The target is a SirA-like protein from Bacillota.

Target sequence: MVKKIDARGFSCPQPVLMSKKGLEESPNGIEVLVDNHAACQNIKRFMENAGYEVYIKEIDDEFIIGCGK

Starting nanobody, numbered sequentially along its chain: EVQLVESGGGLVQPGGSLRLSCAASGFDDVILRDYWVRQAPGKGLEWVSEIRGAGDRKKYPDSVKGRFTISRDNAKNTLYLQMNSLRPEDTAVYYCAKLEWLGFDNYVDYRGQGTLVTVSS

Predicted structure:
Amino acid sequence: MVKKIDARGFSCPQPVLMSKKGLEESPNGIEVLVDNHAACQNIKRFMENAGYEVYIKEIDDEFIIGCGK
Amino acid sequence: EVQLVESGGGLVQPGGSLRLSCAASGFDDVILRDYWVRQAPGKGLEWVSEIRGAGDRKKYPDSVKGRFTISRDNAKNTLYLQMNSLRPEDTAVYYCAKLEWLGFDNYVDYRGQGTLVTVSS
């Protein structure tokens, strides 16, 4: 089961910090919802640097960034 | 159990106003969109309003823009549609709806049972 995190409405760097905490709680992977491209790219970079495979889905102006092993 | 219950419909004269309410219960916290659709007699569904995210992005088609206003009260878990300057062509059953994200590629649309709005002299 993949942990879901709703990080919409937060300014930098909060979405990355929420993603880091989420991965500590769910090391097999998480999915994070954000409302801007910068947050999406910052989370992607964090997840890749942590060694995960990353996928991104864009829904209008919102993004879901997920990772797993 | 998921429920969406619309209220506030009725008979109103052209130029009048109505405020529709939608009480929601049983949902997770991850809703991608809240929206209203309507179905006029003998026609298909038409989107008439949408609100997203933190409530900072609202969208309307040209047919209702400037007359309808969507809003949401998160504390009461209630969605509203303020309809002003009503016209006979606004006559329809109005449904509230929510797009829920269940994870990965899984999304579910929920729609209530509707409330009838009749605009007539």

Every structure here is a computed model, and every binding outcome is a prediction rather than a measurement.

## Mutant 1: position 101

The binder's Trp101, in CDR3, lies against the target's Lys4, Glu31, Leu33 and Ile64. How does binding shift, if at all, on changing tryptophan 101 to arginine?

Result: Predicted binding shifts downward, so the starting design remains the current lead. The mutant cannot be placed reliably on the target. Arginine probably makes a poor substitute for a broad ring on this partly hydrophobic patch.

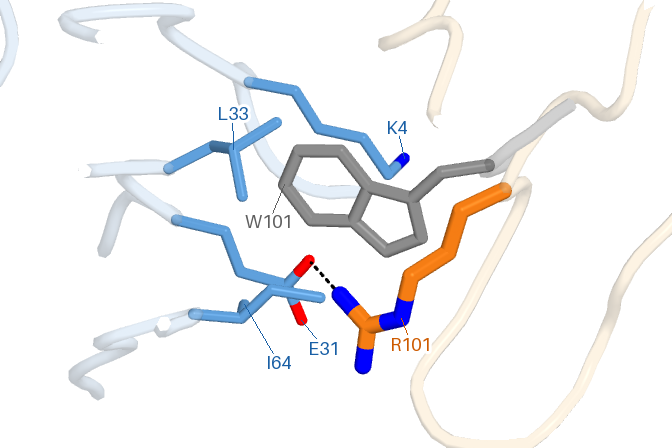
Tryptophan 101 (gray) to arginine (orange), with the target's Lys4, Glu31, Leu33 and Ile64 in blue. Throughout, dashed lines are the polar contacts of just the one model drawn; the text counts only contacts that most of the models share.

## Mutant 2: positions 31, 100 and 107

We change isoleucine 31 to leucine in CDR1, and glutamate 100 to glycine and tyrosine 107 to proline in CDR3. Ile31 makes a backbone hydrogen bond to the target's Arg8, Glu100 has no steady partner, and Tyr107 rests on the target's Ile59. Is this a stronger binder than the current lead?

Result: No, it is predicted to be weaker, and its binding pose is uncertain. Glycine and proline may disturb the shape of CDR3, but no single change can be blamed.

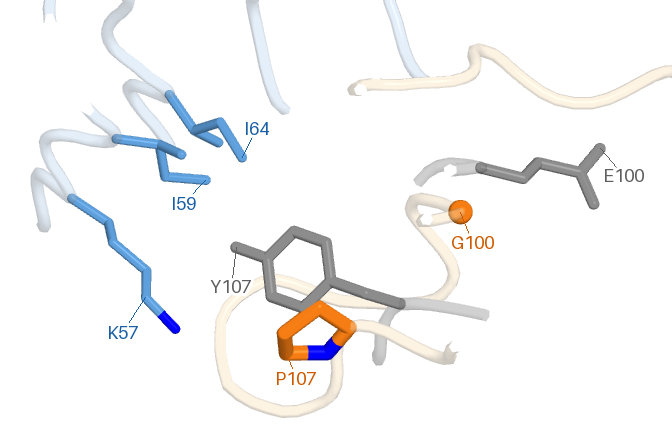
Tyrosine 107 to proline and glutamate 100 to glycine, with the target's Lys57, Ile59 and Ile64.

## Mutant 3: position 30

In CDR1, Val30 only grazes the target's Asp6 and Leu33. Would we regret changing valine 30 to isoleucine?

Result: No, predicted binding improves, and this becomes the current lead. Ile30 settles against the target's strand at Lys4, Ile5 and Asp6. One extra carbon seems to supply the reach that valine lacks.

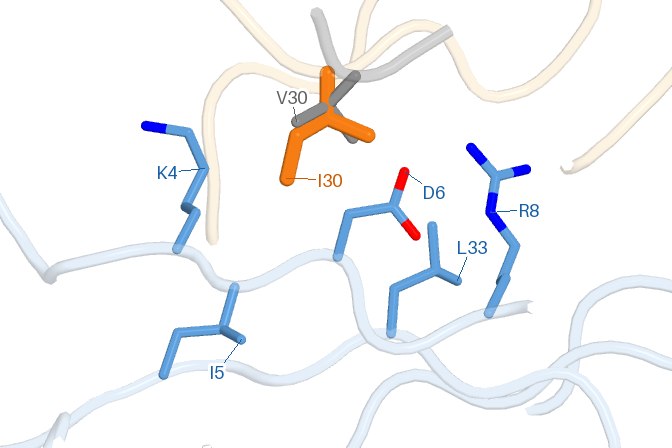
Valine 30 to isoleucine, with the target's Lys4, Ile5, Asp6, Arg8 and Leu33.

## Mutant 4: positions 101, 103 and 107

Now take tryptophan 101 to arginine, glycine 103 to serine and tyrosine 107 to leucine, all in CDR3. Trp101 covers the target's Lys4, Glu31 and Ile64, Gly103 brushes the first two, and Tyr107 meets the target's Ile59. True or false: this mutant and the current lead bind about equally?

Result: False; it is predicted to bind far worse, and no dependable complex emerges. Losing the tryptophan, already harmful alone, is a likely contributor.

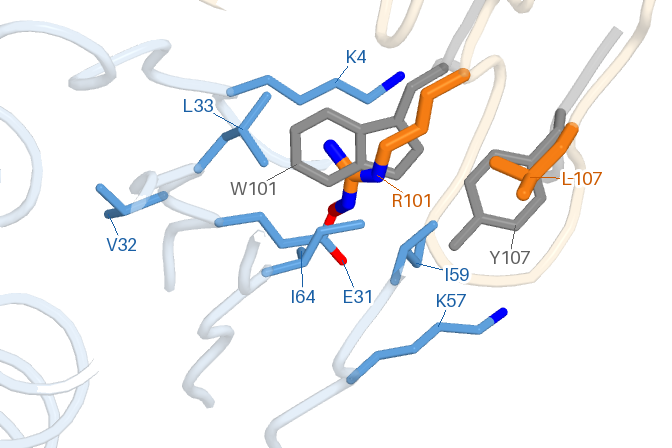
Tryptophan 101 to arginine and tyrosine 107 to leucine, with target residues including Lys4, Glu31, Ile59 and Ile64.

## Mutant 5: position 102

Leu102 of CDR3 makes only glancing contact with the target's Lys4. Would the nanobody bind less well after changing leucine 102 to valine?

Result: Yes, less well, by prediction. Val102 still skims the target's Lys4. Elsewhere, Trp101 gains the target's Leu33, and the binder's Arg33 pairs with the target's Glu62 but approaches its positively charged Arg8. Repulsion may contribute, though these mixed contacts give no clear explanation.

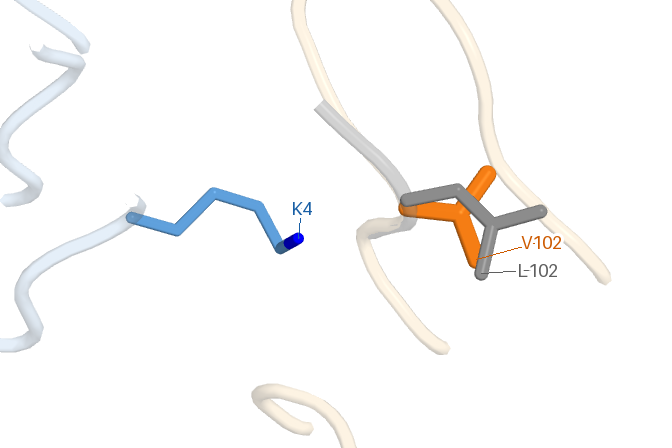
Leucine 102 to valine, with the target's Lys4.

## Mutant 6: positions 52, 104 and 107

Consider arginine 52 to glycine, phenylalanine 104 to arginine and tyrosine 107 to tryptophan. Arg52 in CDR2 forms salt bridges with the target's Asp60, Asp61 and Glu62. Phe104 in CDR3 has a backbone hydrogen bond to the target's Glu31 and leans on its Tyr55, while Tyr107 covers its Ile59. Does the mutant retain, exceed or fall short of the current lead's binding?

Result: It falls short in the prediction. Gly52 loses the salt bridges, and Arg104 keeps the backbone bond but leaves the target's Tyr55. Trp107 still meets the target's Ile59, and the binder's Arg57 now presses against the target's Asp61. Lost charge pairing and aromatic contact could both matter.

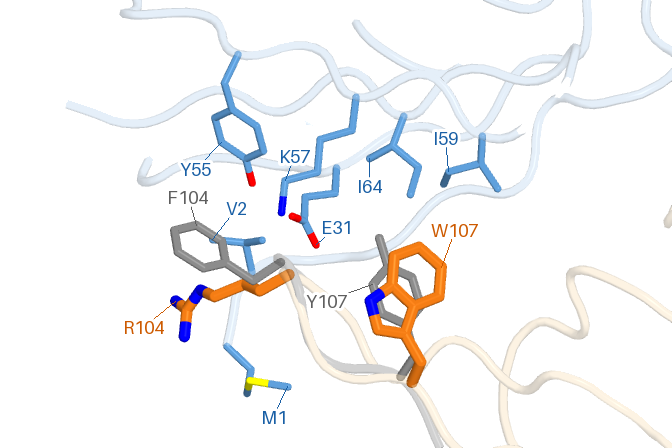
Phenylalanine 104 to arginine and tyrosine 107 to tryptophan, with target residues including Glu31, Tyr55 and Ile59.

## Mutant 7: positions 29, 53 and 104

Here we change aspartate 29 to tryptophan, glycine 53 to aspartate and phenylalanine 104 to arginine, one in each CDR. Asp29 lies against the target's Lys4 in a salt bridge, Gly53 grazes the target's Arg8, and Phe104 engages the target's Glu31 and Tyr55. Which way does binding shift, if at all?

Result: It is predicted to shift downward. With no trustworthy pose and three changes at once, the cause stays open.

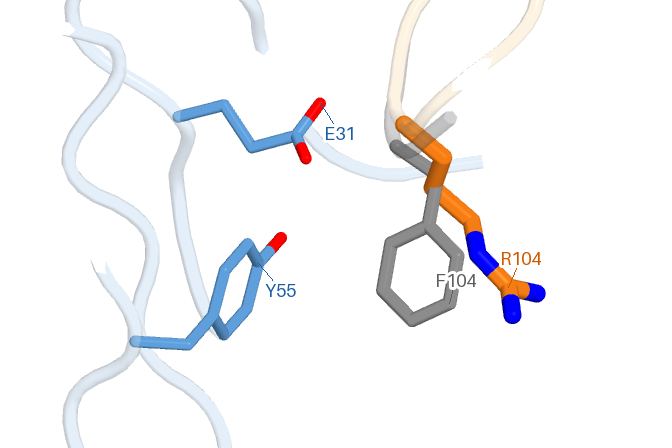
Phenylalanine 104 to arginine, with the target's Glu31 and Tyr55.

## Mutant 8: position 31

The binder's Ile31 holds the target's Arg8 through a backbone hydrogen bond. Does changing isoleucine 31 to tryptophan give a stronger binder?

Result: No, the prediction is weaker binding, without a settled pose. A backbone bond does not call for a particular side chain, so perhaps the bulky ring disturbs CDR1 itself.

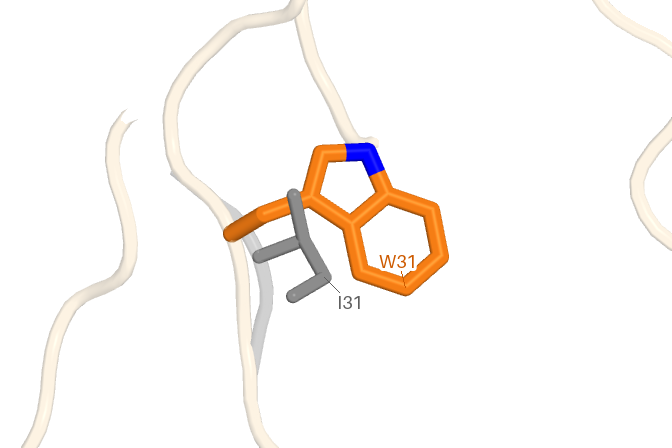
Isoleucine 31 to tryptophan, with no target residue near enough to draw.

## Mutant 9: position 29

The binder's Asp29 both touches the target's Lys4 and pairs with its charge. Is aspartate 29 to glycine a change we would regret ordering?

Result: Not really; predicted binding is about the same, and the current lead stays. Gly29 scarcely reaches the target's Lys4, and Phe104 slips off the target's Tyr55. This salt bridge appears dispensable, perhaps because water competes for the charges.

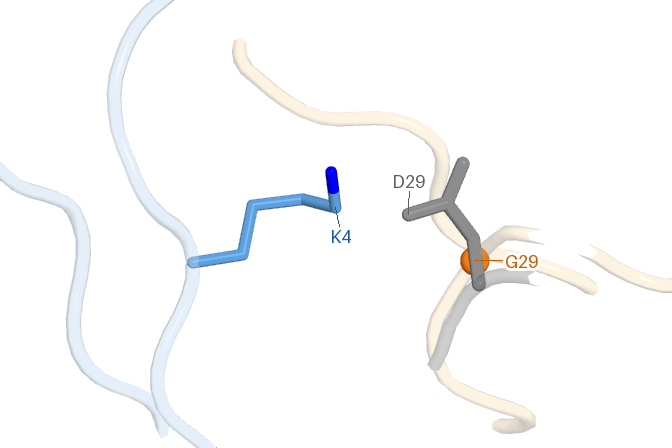
Aspartate 29 to glycine, with the target's Lys4.

## Mutant 10: position 31

Return to the binder's Ile31, with its backbone bond to the target's Arg8, and change isoleucine 31 to valine. The claim is that binding stays about equal. True or false?

Result: True, as computed, so the current lead is kept. Val31 preserves the bond, although Arg52 loses its salt bridge to the target's Glu62. A compact branched side chain seems sufficient here.

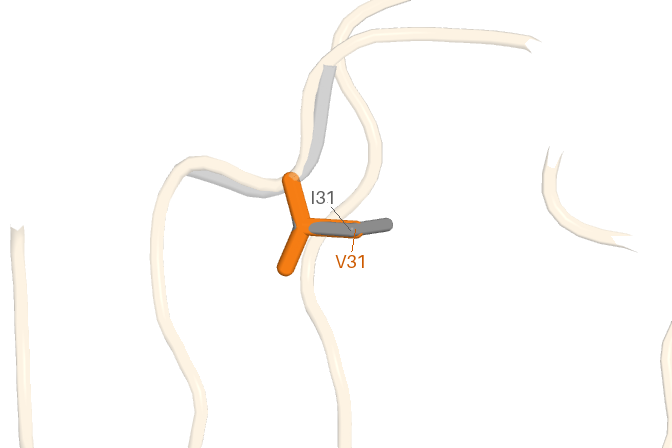
Isoleucine 31 to valine, with no target residue close enough to show.

## Mutant 11: positions 32, 33 and 57

We change leucine 32 to aspartate and arginine 33 to serine in CDR1, and arginine 57 to glycine in CDR2. Leu32 has a backbone bond to the target's Arg8 and sits on its Leu33. Arg33 now only brushes the target's Asp60, while Arg57 pairs with the target's Asp61 and Glu62. Would this mutant bind less well?

Result: Yes, it is expected to bind far less well, and its placement is unreliable. Removing two positive charges near an acidic loop while putting a negative one on a hydrophobic contact is a plausible combined cause.

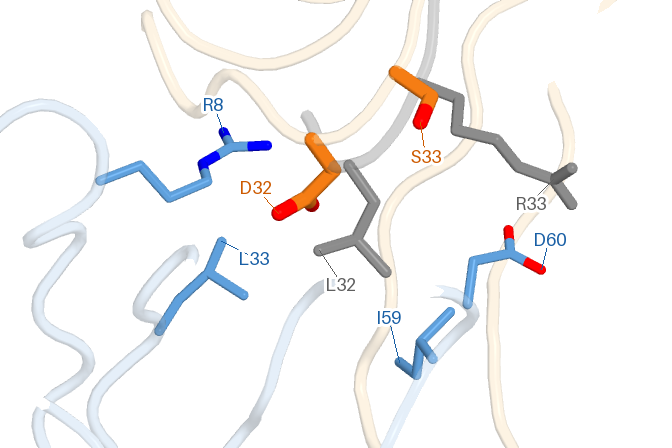
Leucine 32 to aspartate and arginine 33 to serine, laid onto the earlier design's pose, with the target's Arg8, Leu33, Ile59 and Asp60.

## Mutant 12: positions 30, 102 and 107

Try isoleucine 30 to phenylalanine, leucine 102 to isoleucine and tyrosine 107 to proline. Ile30 lines the target's Lys4, Ile5 and Asp6, Leu102 skims that same lysine, and Tyr107 rests on the target's Ile59. Does binding match, exceed or fall short of the current lead's?

Result: Predicted binding falls far short, with no convincing pose. Phenylalanine may crowd the target's strand and proline may distort CDR3, but their effects cannot be separated.

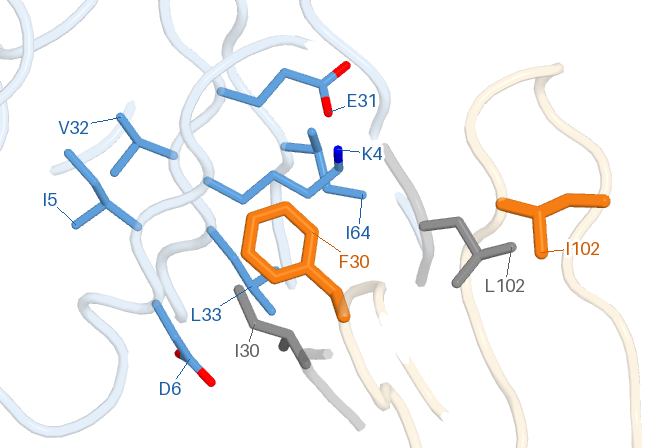
Isoleucine 30 to phenylalanine and leucine 102 to isoleucine, with target residues including Lys4, Ile5 and Asp6.

## Mutant 13: positions 53, 54 and 107

Take glycine 53 to alanine and alanine 54 to glycine in CDR2, with tyrosine 107 to isoleucine. Gly53 lightly touches the target's Arg8, Ala54 has no lasting contact, and Tyr107 lies on the target's Ile59. Does binding shift?

Result: It hardly shifts in the prediction, and the current lead stands. Ala53 and Gly54 remain as peripheral as their predecessors. Ile107 contacts the target's Lys57 and Ile59, Trp101 gains the target's Leu33, and the binder's Asp105 loses its salt bridge. Position 107 apparently can manage with a nonaromatic hydrophobic side chain.

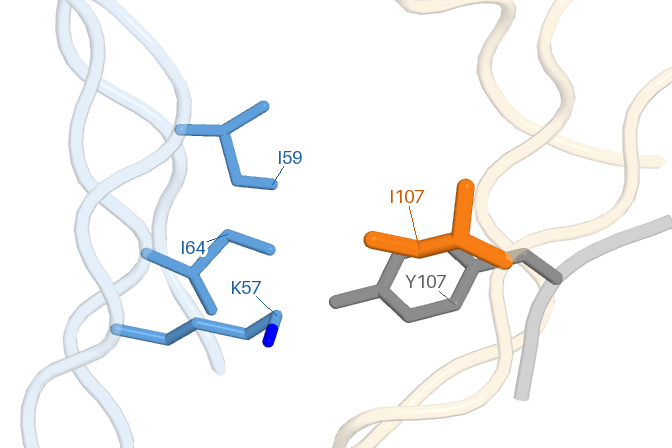
Tyrosine 107 to isoleucine, with the target's Lys57, Ile59 and Ile64.

## Mutant 14: position 105

Asp105 in CDR3 forms a salt bridge with the target's Lys57. Do we get a stronger binder by changing aspartate 105 to tyrosine?

Result: No, modelled binding is weaker. Tyr105 lies against the lysine but cannot balance its charge. Aspartate seems the better fit, although mutant 13 loses this bridge without a net penalty, so charge may be only part of the reason.

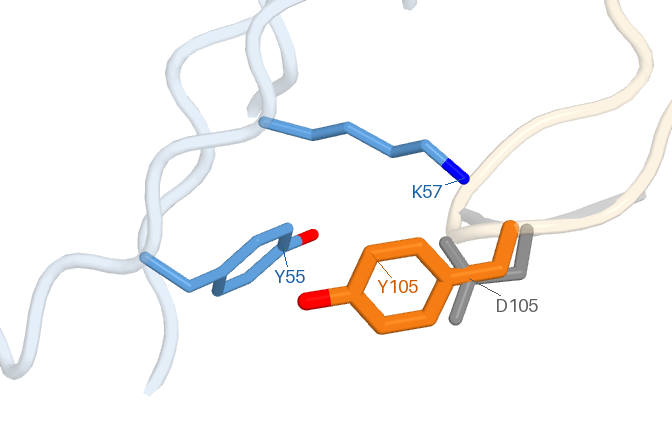
Aspartate 105 to tyrosine, with the target's Tyr55 and Lys57.

## Mutant 15: position 101

With Ile30 in place, the binder's Trp101 spans the target's Lys4, Glu31 and Ile64. Would we regret ordering tryptophan 101 to arginine in this setting?

Result: Probably; predicted binding gets far worse, and the complex is again poorly defined. Arginine likely sacrifices the ring's packing while bringing a positive charge toward the target's Lys4.

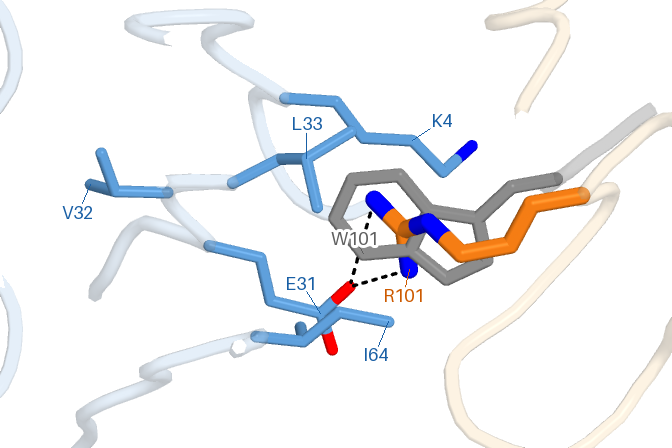
Tryptophan 101 to arginine, with the target's Lys4, Glu31, Val32, Leu33 and Ile64.

## Mutant 16: position 33

Arg33 in CDR1 makes marginal contact with the target's Asp60. True or false: changing arginine 33 to lysine leaves binding about equal?

Result: False; the mutant is predicted to bind better and becomes the current lead. Lys33 itself has no stable target contact. Phe104 gains a backbone hydrogen bond to the target's Lys57 while leaving its Tyr55, and Arg52 loses its bridge to the target's Asp61. The benefit may be indirect, as these contacts do not clearly explain it.

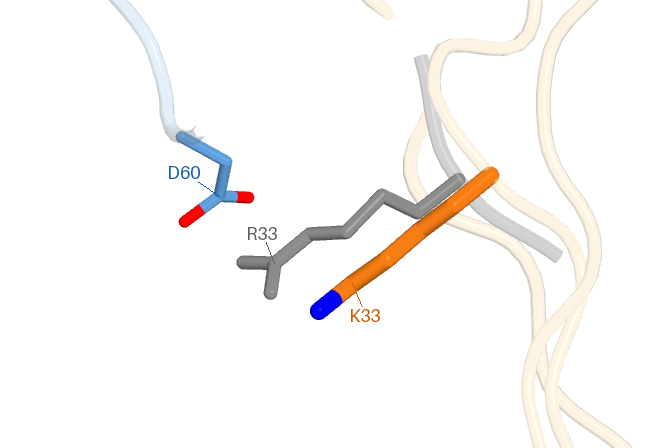
Arginine 33 to lysine, with the target's Asp60.

## Mutant 17: positions 99, 102 and 103

In CDR3, we change leucine 99 to tyrosine, leucine 102 to isoleucine and glycine 103 to serine. Leu99 has no steady partner, Leu102 grazes the target's Lys4, and Gly103 brushes the target's Lys4 and Glu31. Would this bind less well than the current lead?

Result: No, it is predicted to bind better, and all three changes are kept. Ile102 makes a backbone hydrogen bond to the target's Lys4, while Tyr99 and Ser103 just reach the target's Ile59 and Glu31, respectively. Trp101 adds packing with the target's Val32 and Leu33. Phe104 trades packing on the target's Val2 for its Glu31, and Asp29 no longer presses against the target's Lys4. Together, the changes may seat CDR3 more snugly, though none earns the credit alone.

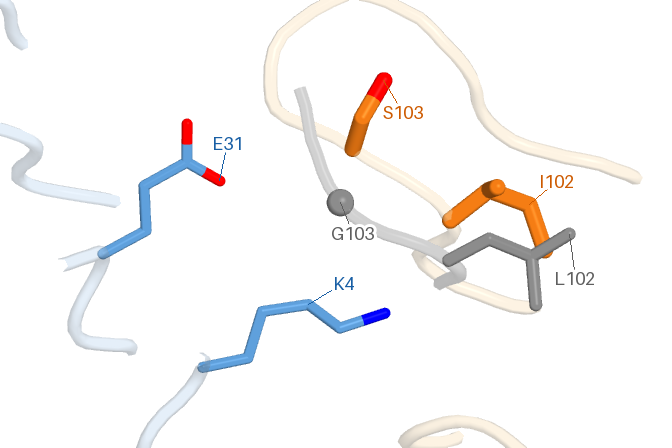
Leucine 102 to isoleucine and glycine 103 to serine, with the target's Lys4 and Glu31.

## What does this target want?

The best design is mutant 17, which carries Ile30, Lys33, Tyr99, Ile102 and Ser103. It is predicted to bind far better than the starting nanobody, with a confidently modelled interface.

Final sequence: EVQLVESGGGLVQPGGSLRLSCAASGFDDIILKDYWVRQAPGKGLEWVSEIRGAGDRKKYPDSVKGRFTISRDNAKNTLYLQMNSLRPEDTAVYYCAKYEWISFDNYVDYRGQGTLVTVSS

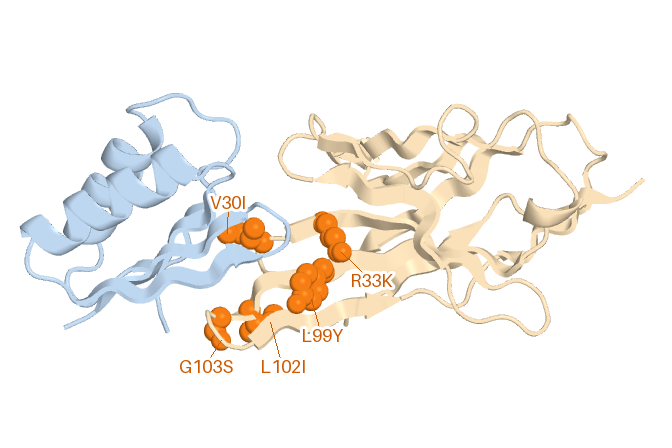
The whole final complex, with the target pale blue, the binder pale orange and side chains that differ from the start as orange spheres.

The predictions favor a CDR3 that lays large hydrophobic side chains across the target's strands. Trp101 covers the target's Lys4, Glu31, Val32, Leu33 and Ile64. Phe104 spans the target's Glu31, Tyr55, Ile56, Lys57 and Ile64, and Tyr107 covers the patch around the target's Ile59, where isoleucine may also serve. Backbone hydrogen bonds at binder positions 101, 102 and 104 secure the loop, and Asp105 pairs with the target's Lys57.

In CDR1, they favor medium-sized aliphatic residues: isoleucine at 30, isoleucine or valine at 31, and probably leucine at 32. Positive side chains appear to suit the target's acidic Asp60, Asp61 and Glu62, which the binder's Lys33, Arg52 and Lys59 engage in the final model. The charge at binder position 29 looks optional.

On the binder, the predictions argue against arginine at 101, tryptophan at 31, valine at 102 and tyrosine at 105. Less certainly, because the evidence comes from combined changes, they also disfavor proline at 107, arginine at 104 and stripping positive charge from the residues facing the target's acidic loop.